Engineer: What is the target, and where is the site?

Analyst: It is a C-GCAxxG-C-C family protein from an uncultured Mailhella species. The site spans several helices and both ends of the chain. All structures and binding effects here are computed, not measured.

Engineer: The target sequence is: MTSTSQRVHELYHGRNWNCAGTMLACLGEAFDTPVSRQTLHTVLRMHGAGGFHGPCGLVEGALIFIGIAGTARGLSDNEVESMSFRFAEAFRTRFGSLLCQELRPGGLSRPGPPHVCESLTVEAVDFTVNFMQNDLFAQADA

The starting nanobody, numbered sequentially rather than by antibody convention, is: QVQLQESGGGLVQAGGSLRLSCAASGSTSNINGMGWYRQAPGKQREFVAISGSRLTIYAGSVKGRFTISRDNAKNTVYLQMNSLEPEDTAVYYCNVLINLVLYWGQGTQVTVSA

Predicted starting complex, target first:
């Protein structure tokens, strides 16, 4: 077993992964939910819309996981969409933004390595795991 | 059908330790993770810890004091609670994630006296 901070550090500094891949991998490991190699390869360069500094990669990774886990649970497309909306809303409330340029320490000085957001990433993974338990994984009312 | 049985709660003085246990039985194929939440009187239920396959996550308020562990052969999760404070007083609920659906135990009372 490893801690969130140890795992994030390893992925950022040991593997040079981006925030989207790191979030997605951490969620898969926290909930023993396999994420395919193809899926991980597709997100490893999607942070901030490929360096455009738009959507936060942490949000992108979490939304992809909601899709994976929601589909695996047999949830409808509408249910997955609603959960994605609620996550984005909760994330923005907790962290202040959904945008890479607003969340990134030091702003948009250059396309940079994702590990400048390491502290934020640890907080975001912990937040997202708690969100998933209270929303995505909660039993539906009868 | 899934049943969860918590045990190990009780009364302890501040600074003391307790170890909670929770065993899952019934339809327990494909356990995705096990964890602990707690609820103090008049408060919302709050996250304590989760033990996934490769990742363990703690609430900030318990980091360094609480340790979660699992015995997968027994489908049992443990919470070792050290350096207990009166603020840790709550009903502690075990949960288990099975096929991505969360099941809850009935809870065990932990009371920490000053």
């Amino acid at each position: 077993m490893t801690s969130t901070s140890q795992r994030v550090h390893e992925l950022y500094h040991g593997r040079n992964w981006n925030c989207a891949g790191t979030m997605l991998a951490c969620l898969g490991e926290a909930f023993d939910t396999p994420v395919s190699r193809q899926t991980l390869h597709t997100v490893l360069r999607m942070h901030g819309a490929g360096g455009f500094h738009g959507p936060c990669g942490l949000v992108e990774g979490a939304l992809i996981f909601i899709g994976i886990a929601g589909t695996a649970r047999g949830l409808s497309d509408n249910e997955v969409e609603s959960m994605s909306f609620r996550f984005a809303e909760a994330f923005r409330t907790r962290f202040g933004s959904l945008l890479c340029q607003e969340l990134r320490p030091g702003g948009l000085s250059r396309p940079g390595p994702p590990h400048v957001c390491e502290s934020l990433t640890v907080e975001a993974v912990d937040f997202t795991v708690n969100f998933m338990q209270n929303d995505l994984f909660a039993q539906a009312d009868a | 059908q899934v049943q969860l049985q918590e045990s190990g709660g009780g009364l302890v003085q501040a600074g003391g330790s307790l170890r909670l246990s929770c065993a899952a039985s019934g339809s327990t194929s494909n356990i995705n993770g096990m964890g602990w939440y707690r609820q103090a009187p008049g408060k919302q239920r709050e996250f304590v810890a989760i033990s996934g396959s490769r990742l363990t996550i703690y609430a900030g308020s318990v980091k360094g004091r609480f340790t979660i562990s699992r015995d997968n052969a027994k489908n049992t999760v443990y919470l070792q609670m050290n350096s207990l404070e009166p603020e840790d007083t709550a009903v502690y609920y075990c949960n288990v994630l099975i096929n991505l659906v969360l099941y809850w135990g009935q809870g065990t009372q932990v009371t920490v006296s000053a």

Each round mutates the reference, our best binder so far. First come G to D at position 52, L to F at 100 and Y to D at 103. In CDR2, G52 grazes target M1, E29 and A30. In CDR3, L100 rests against target A69, R73 and F137, and Y103 skims Q139. How would binding shift?

Analyst: It would likely weaken greatly. No reliable pose emerges, and no single mutation can be blamed.

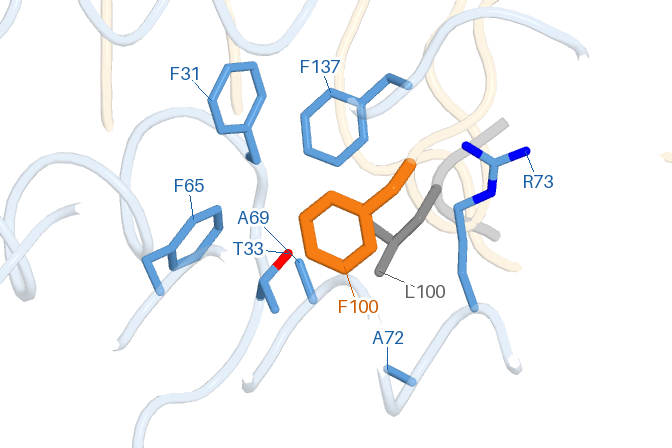
L to F at position 100, overlaid on the reference pose near target A69, R73 and F137, with the old side chain gray, the new orange and target residues blue. Here and below, any dashes link polar atoms that lie close in one sampled model; the description keeps to bonds found in a majority of the models.

Engineer: V101 in CDR3 contacts target Q139. Is V to I at position 101 an upgrade or a downgrade?

Analyst: Neither; a predicted sideways move. Isoleucine also touches Q139, so its extra carbon apparently adds little. We keep valine.

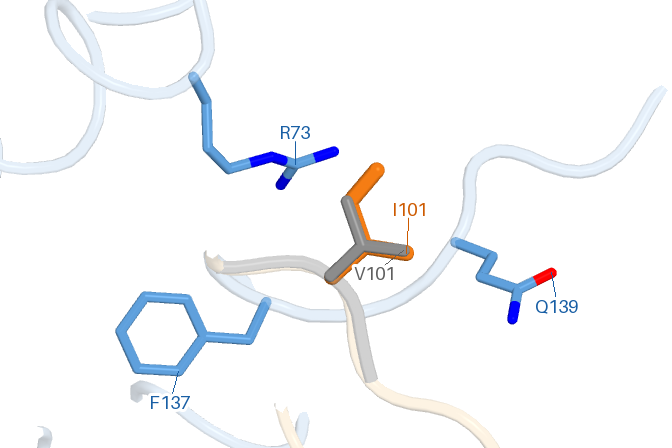
V to I at position 101, beside target R73, F137 and Q139.

Engineer: N95 in CDR3 just brushes target Q133. Should N to E at position 95 go into affinity maturation?

Analyst: No; it is predicted to undermine binding severely. The pose becomes uncertain, perhaps because a longer, charged side chain is hard to bury here.

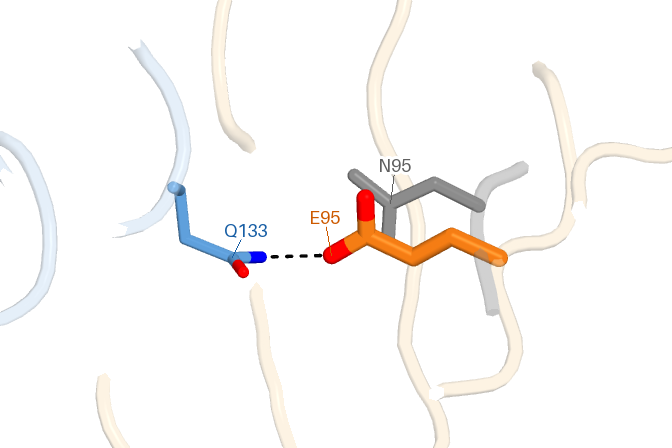
N to E at position 95, beside target Q133.

Engineer: Does N to Q at position 95, by the same Q133, make the binder stickier?

Analyst: No, less sticky in the prediction, although Q95 hydrogen-bonds to target Q133 and binder Y37 to target N134. Both longer replacements lose, suggesting that length hurts and charge compounds it.

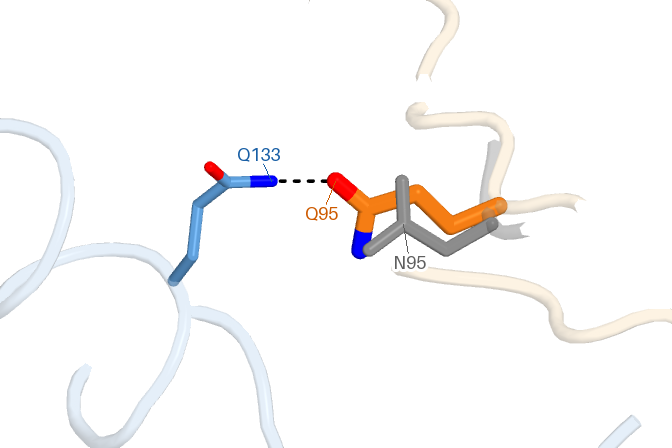
N to Q at position 95, beside target Q133.

Engineer: In CDR2, L55 nestles among target T2, R7, C26, E29 and A30, while I57 meets D126 and V129. Say whether L to G at position 55 with I to N at 57 raises binding.

Analyst: It doesn't; predicted binding falls sharply, with no dependable pose. Losing hydrophobic packing at either position could explain that.

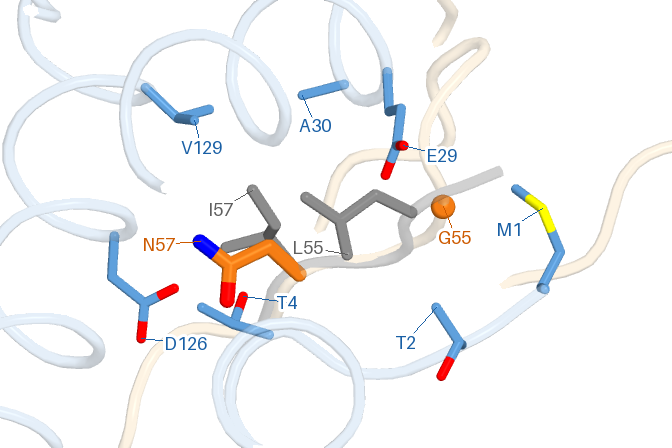
L to G at position 55 and I to N at 57, overlaid on the reference pose near target E29, A30 and V129.

Engineer: Next are S to E at position 51, L to P at 55 and T to L at 56. S51 grazes target M1, L55 occupies that same niche, and T56 touches M1 and pairs backbones with T2. Is this better, worse or the same?

Analyst: Far worse, by prediction, and the binder cannot be placed reliably. Proline might distort the neighbouring backbone pairing, but its effect is not isolated.

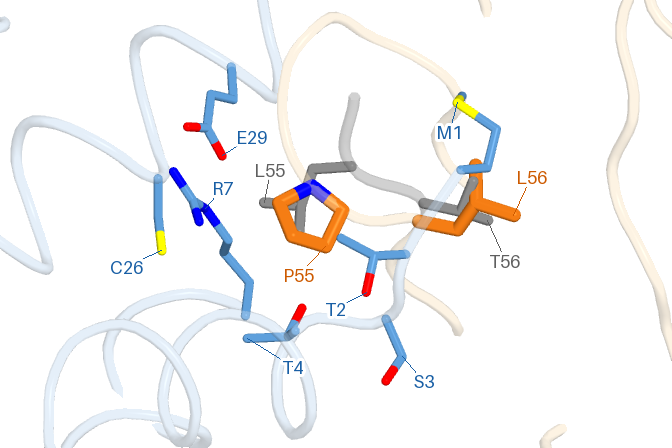
L to P at position 55 and T to L at 56, overlaid on the reference pose near target M1, T2 and R7.

Engineer: Consider S to G at position 53 with T to K at 56. S53 hydrogen-bonds to target E29 and touches D32; T56 holds M1 and T2. How would binding shift?

Analyst: It would probably strengthen, making this the reference. G53 retains only the backbone bond to E29, and K56 keeps threonine's contacts. Binder N95 gains a hydrogen bond to target Q133. The loop may settle more comfortably, though neither mutation alone can be credited.

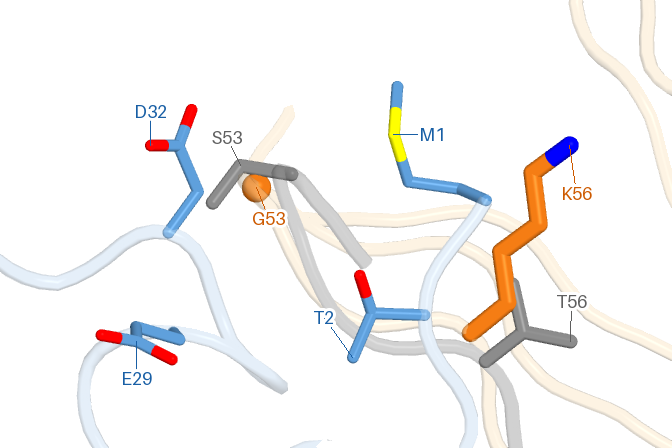
S to G at position 53 and T to K at 56, with target M1, T2, E29 and D32.

Engineer: Now take N to Y at position 32, G to R at 53 and L to G at 100. N32 in CDR1 bonds to target D32's backbone, G53 to E29's, and L100 covers A69, R73 and F137. Upgrade or downgrade?

Analyst: A large predicted downgrade, without a credible pose. Stripping away leucine or crowding the backbone contacts could be responsible.

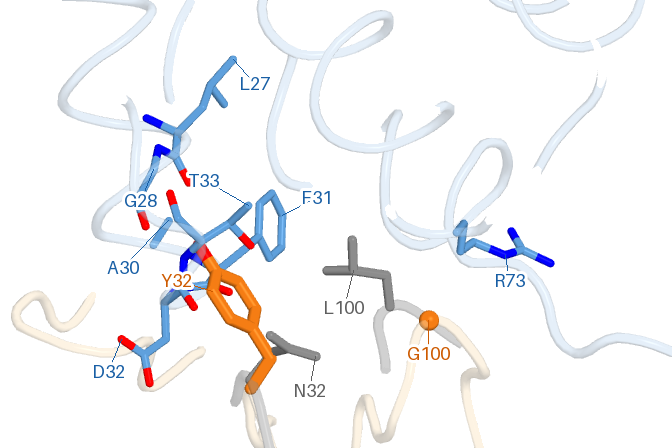
L to G at position 100 and N to Y at 32, overlaid on the reference pose near target F31, D32 and R73.

Engineer: Should L to W at position 100, facing target A69, R73 and F137, go into affinity maturation?

Analyst: Yes; it boosts predicted binding and becomes the reference. Tryptophan keeps those neighbours, reaches target F31, T33, F65 and M132, and makes a backbone hydrogen bond to R73. Its broad ring probably fills this largely hydrophobic pocket better.

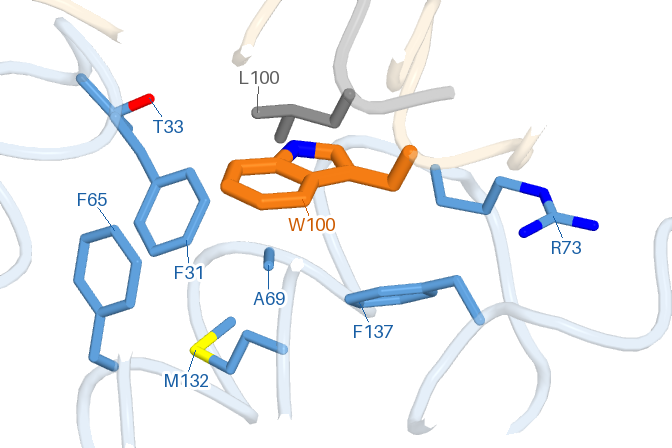
L to W at position 100, among target F31, F65, R73, M132 and F137.

Engineer: N32 now only skims target A30 through T33. Does N to T at position 32 make the binder stickier?

Analyst: No, it is expected to be less sticky. T32 leans on target F31, while binder G52 loses its backbone bond to target A30, and binder Y37 its contact with Q133. Those losses may outweigh gains elsewhere.

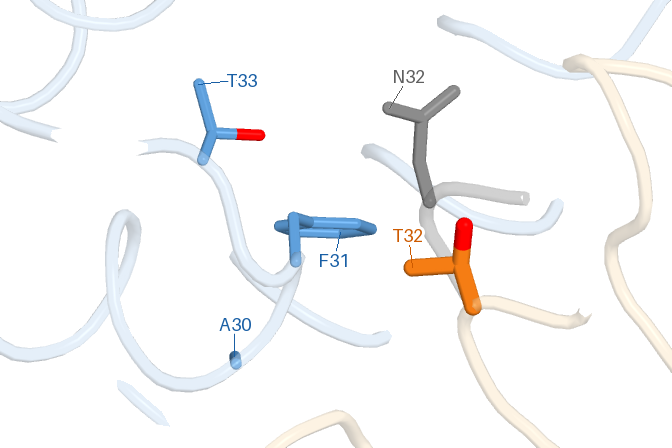
N to T at position 32, beside target A30, F31 and T33.

Engineer: G35 in CDR1 grazes target Q133, G52 pairs backbones with A30, and L102 in CDR3 touches N134 and A138. Say whether G to V at position 35, G to R at 52 and L to I at 102 raise binding.

Analyst: They don't; computed binding drops steeply, leaving no trustworthy pose. The glycine sites may lack room for larger residues.

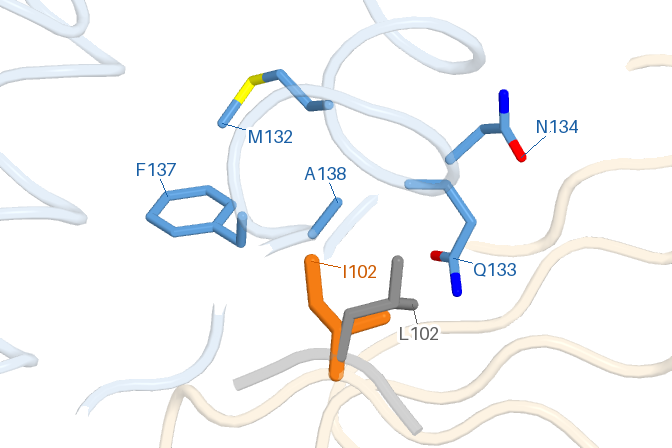
L to I at position 102, overlaid on the reference pose near target N134 and A138.

Engineer: G53 now bonds to target A30's backbone. Is G to K at position 53 better, worse or the same?

Analyst: About the same, by prediction, so the reference stands. K53 touches target D32 and makes a backbone hydrogen bond to it. The pose shifts and loses packing on target N130, possibly cancelling the gain.

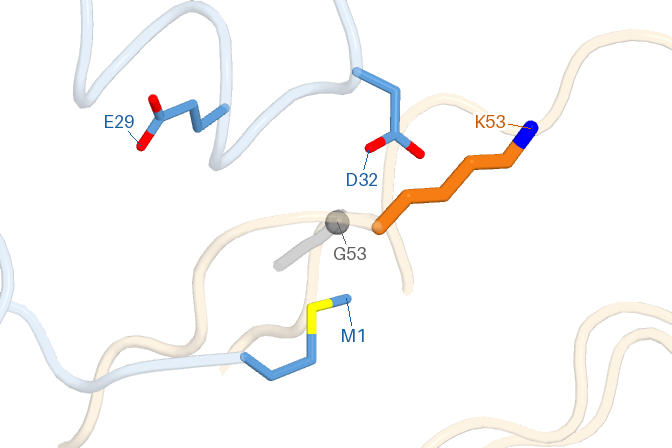
G to K at position 53, with target M1, E29 and D32.

Engineer: Combine N to T at position 32, G to K at 53 and I to V at 57. N32 skims target A30 through T33, G53 bonds to A30, and I57 meets D126 and V129. How would binding shift?

Analyst: It would probably strengthen, and all three enter the reference. T32 and K53 both touch and hydrogen-bond to target D32, while V57 keeps isoleucine's partners. Binder R70 and K63 form salt bridges with target D32 and D126, respectively. Alone, T32 hurts and K53 is neutral, so cooperation is plausible, but V57 is untested separately.

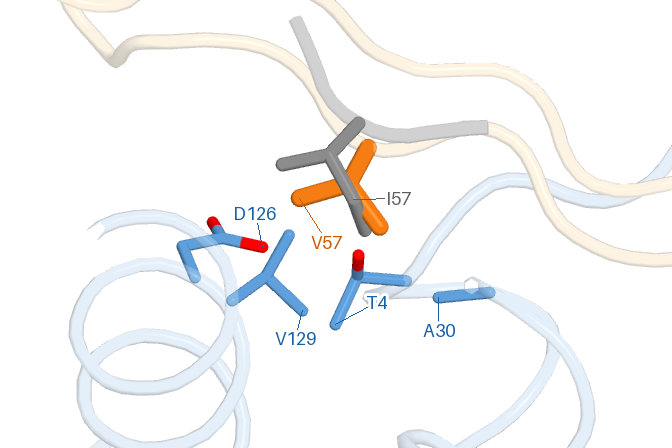
I to V at position 57, beside target D126 and V129.

Engineer: Next come T to Y at position 32, G to S at 52 and W to F at 100. T32 pairs backbones with target D32, G52 with A30, and W100 contacts T33, A69, A72, R73 and F137. Upgrade or downgrade?

Analyst: A major downgrade in modelled binding. Y32 makes only glancing contact, S52 bonds to target E29 instead, and F100 misses target T33 and A69. Binder R70 loses its salt bridge. A looser hold on both D32 and the pocket may explain it.

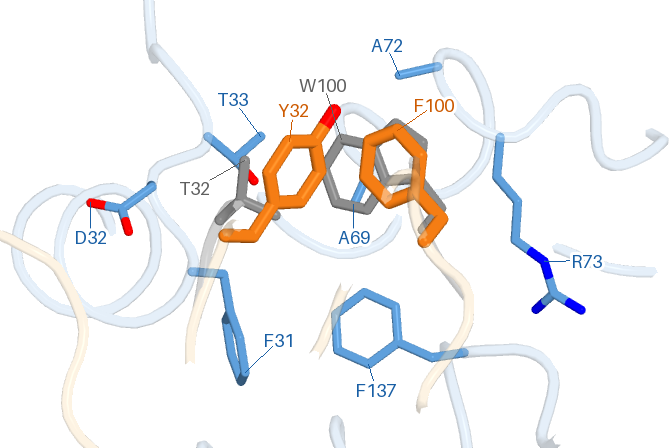
W to F at position 100 and T to Y at 32, with target D32, T33, A69 and F137.

Engineer: L55 sits in its niche by target R7 and C26. L102 touches target Q133 and Q139 and pairs backbones with A138 and A140, while Y103 touches A140. Should L to Y at position 55, L to K at 102 and Y to N at 103 go into affinity maturation?

Analyst: No; they are predicted to damage binding badly. No convincing pose remains. Tyrosine may overfill the niche, or the polar replacements may weaken packing on the target's tail.

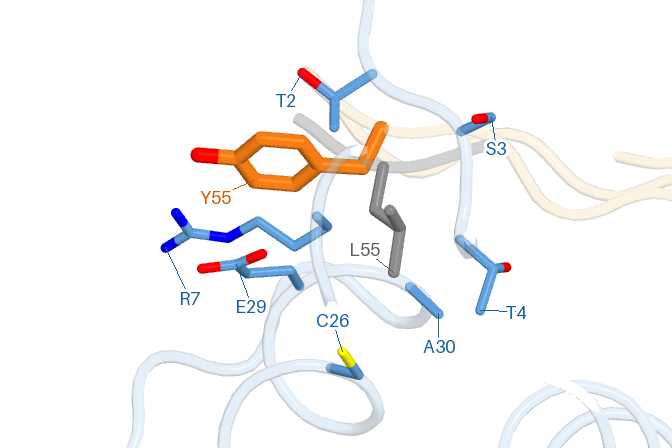
L to Y at position 55, overlaid on the reference pose near target R7, C26 and E29.

Engineer: R54 in CDR2 brushes target T2, E29 and D32, W100 fills the pocket by F137, and L102 follows the tail. Do R to T at position 54, W to I at 100 and L to Y at 102 make the binder stickier?

Analyst: No, far less sticky by computation, with the pose unresolved. Losing tryptophan's ring is a plausible contributor, though the effects cannot be separated.

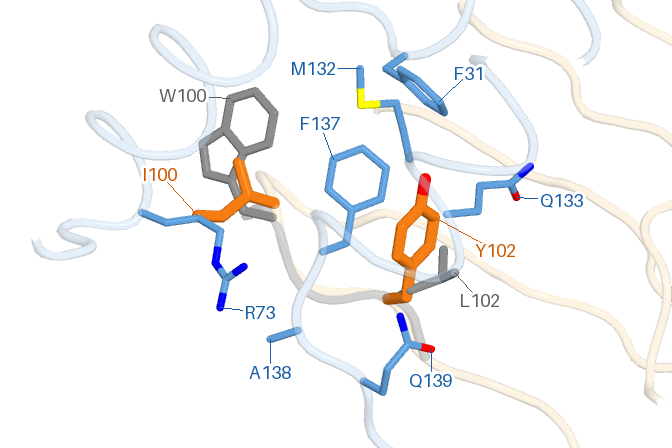
W to I at position 100 and L to Y at 102, overlaid on the reference pose near target R73, Q133 and F137.

Engineer: Which design is best overall?

Analyst: The one carrying T32, K53, K56, V57 and W100, predicted to bind far better than the start: QVQLQESGGGLVQAGGSLRLSCAASGSTSNITGMGWYRQAPGKQREFVAISGKRLKVYAGSVKGRFTISRDNAKNTVYLQMNSLEPEDTAVYYCNVLINWVLYWGQGTQVTVSA

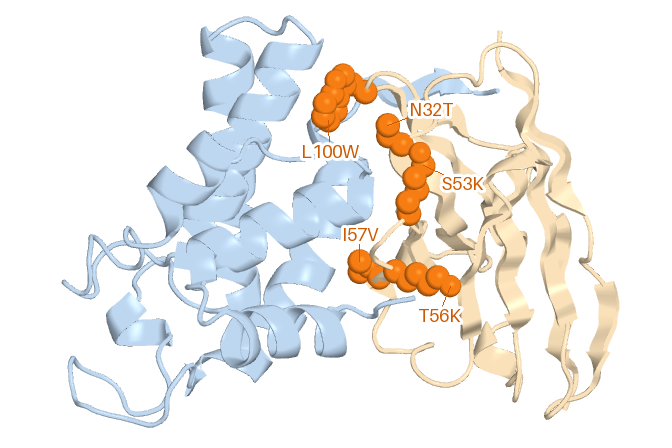
The final complex, with the target pale blue, the binder pale orange and side chains that differ from the start as orange spheres.

Engineer: What does this target want from a binder?

Analyst: The predictions favor a large aromatic at binder position 100, with tryptophan filling the pocket by target A69, R73 and F137. They favor aliphatic residues at 55 and 57 against the helices, and T32 with K53 around target D32, a pairing seen to help only alongside V57. Binder L102 and W104 pair backbones with the target's tail, while framework K63 and R70 supply salt bridges.

They disfavor lengthening N95 to glutamine or glutamate, and introducing T32 alone. Replacing G52, L55 or L102 also looks risky, although that evidence comes entirely from combined mutations.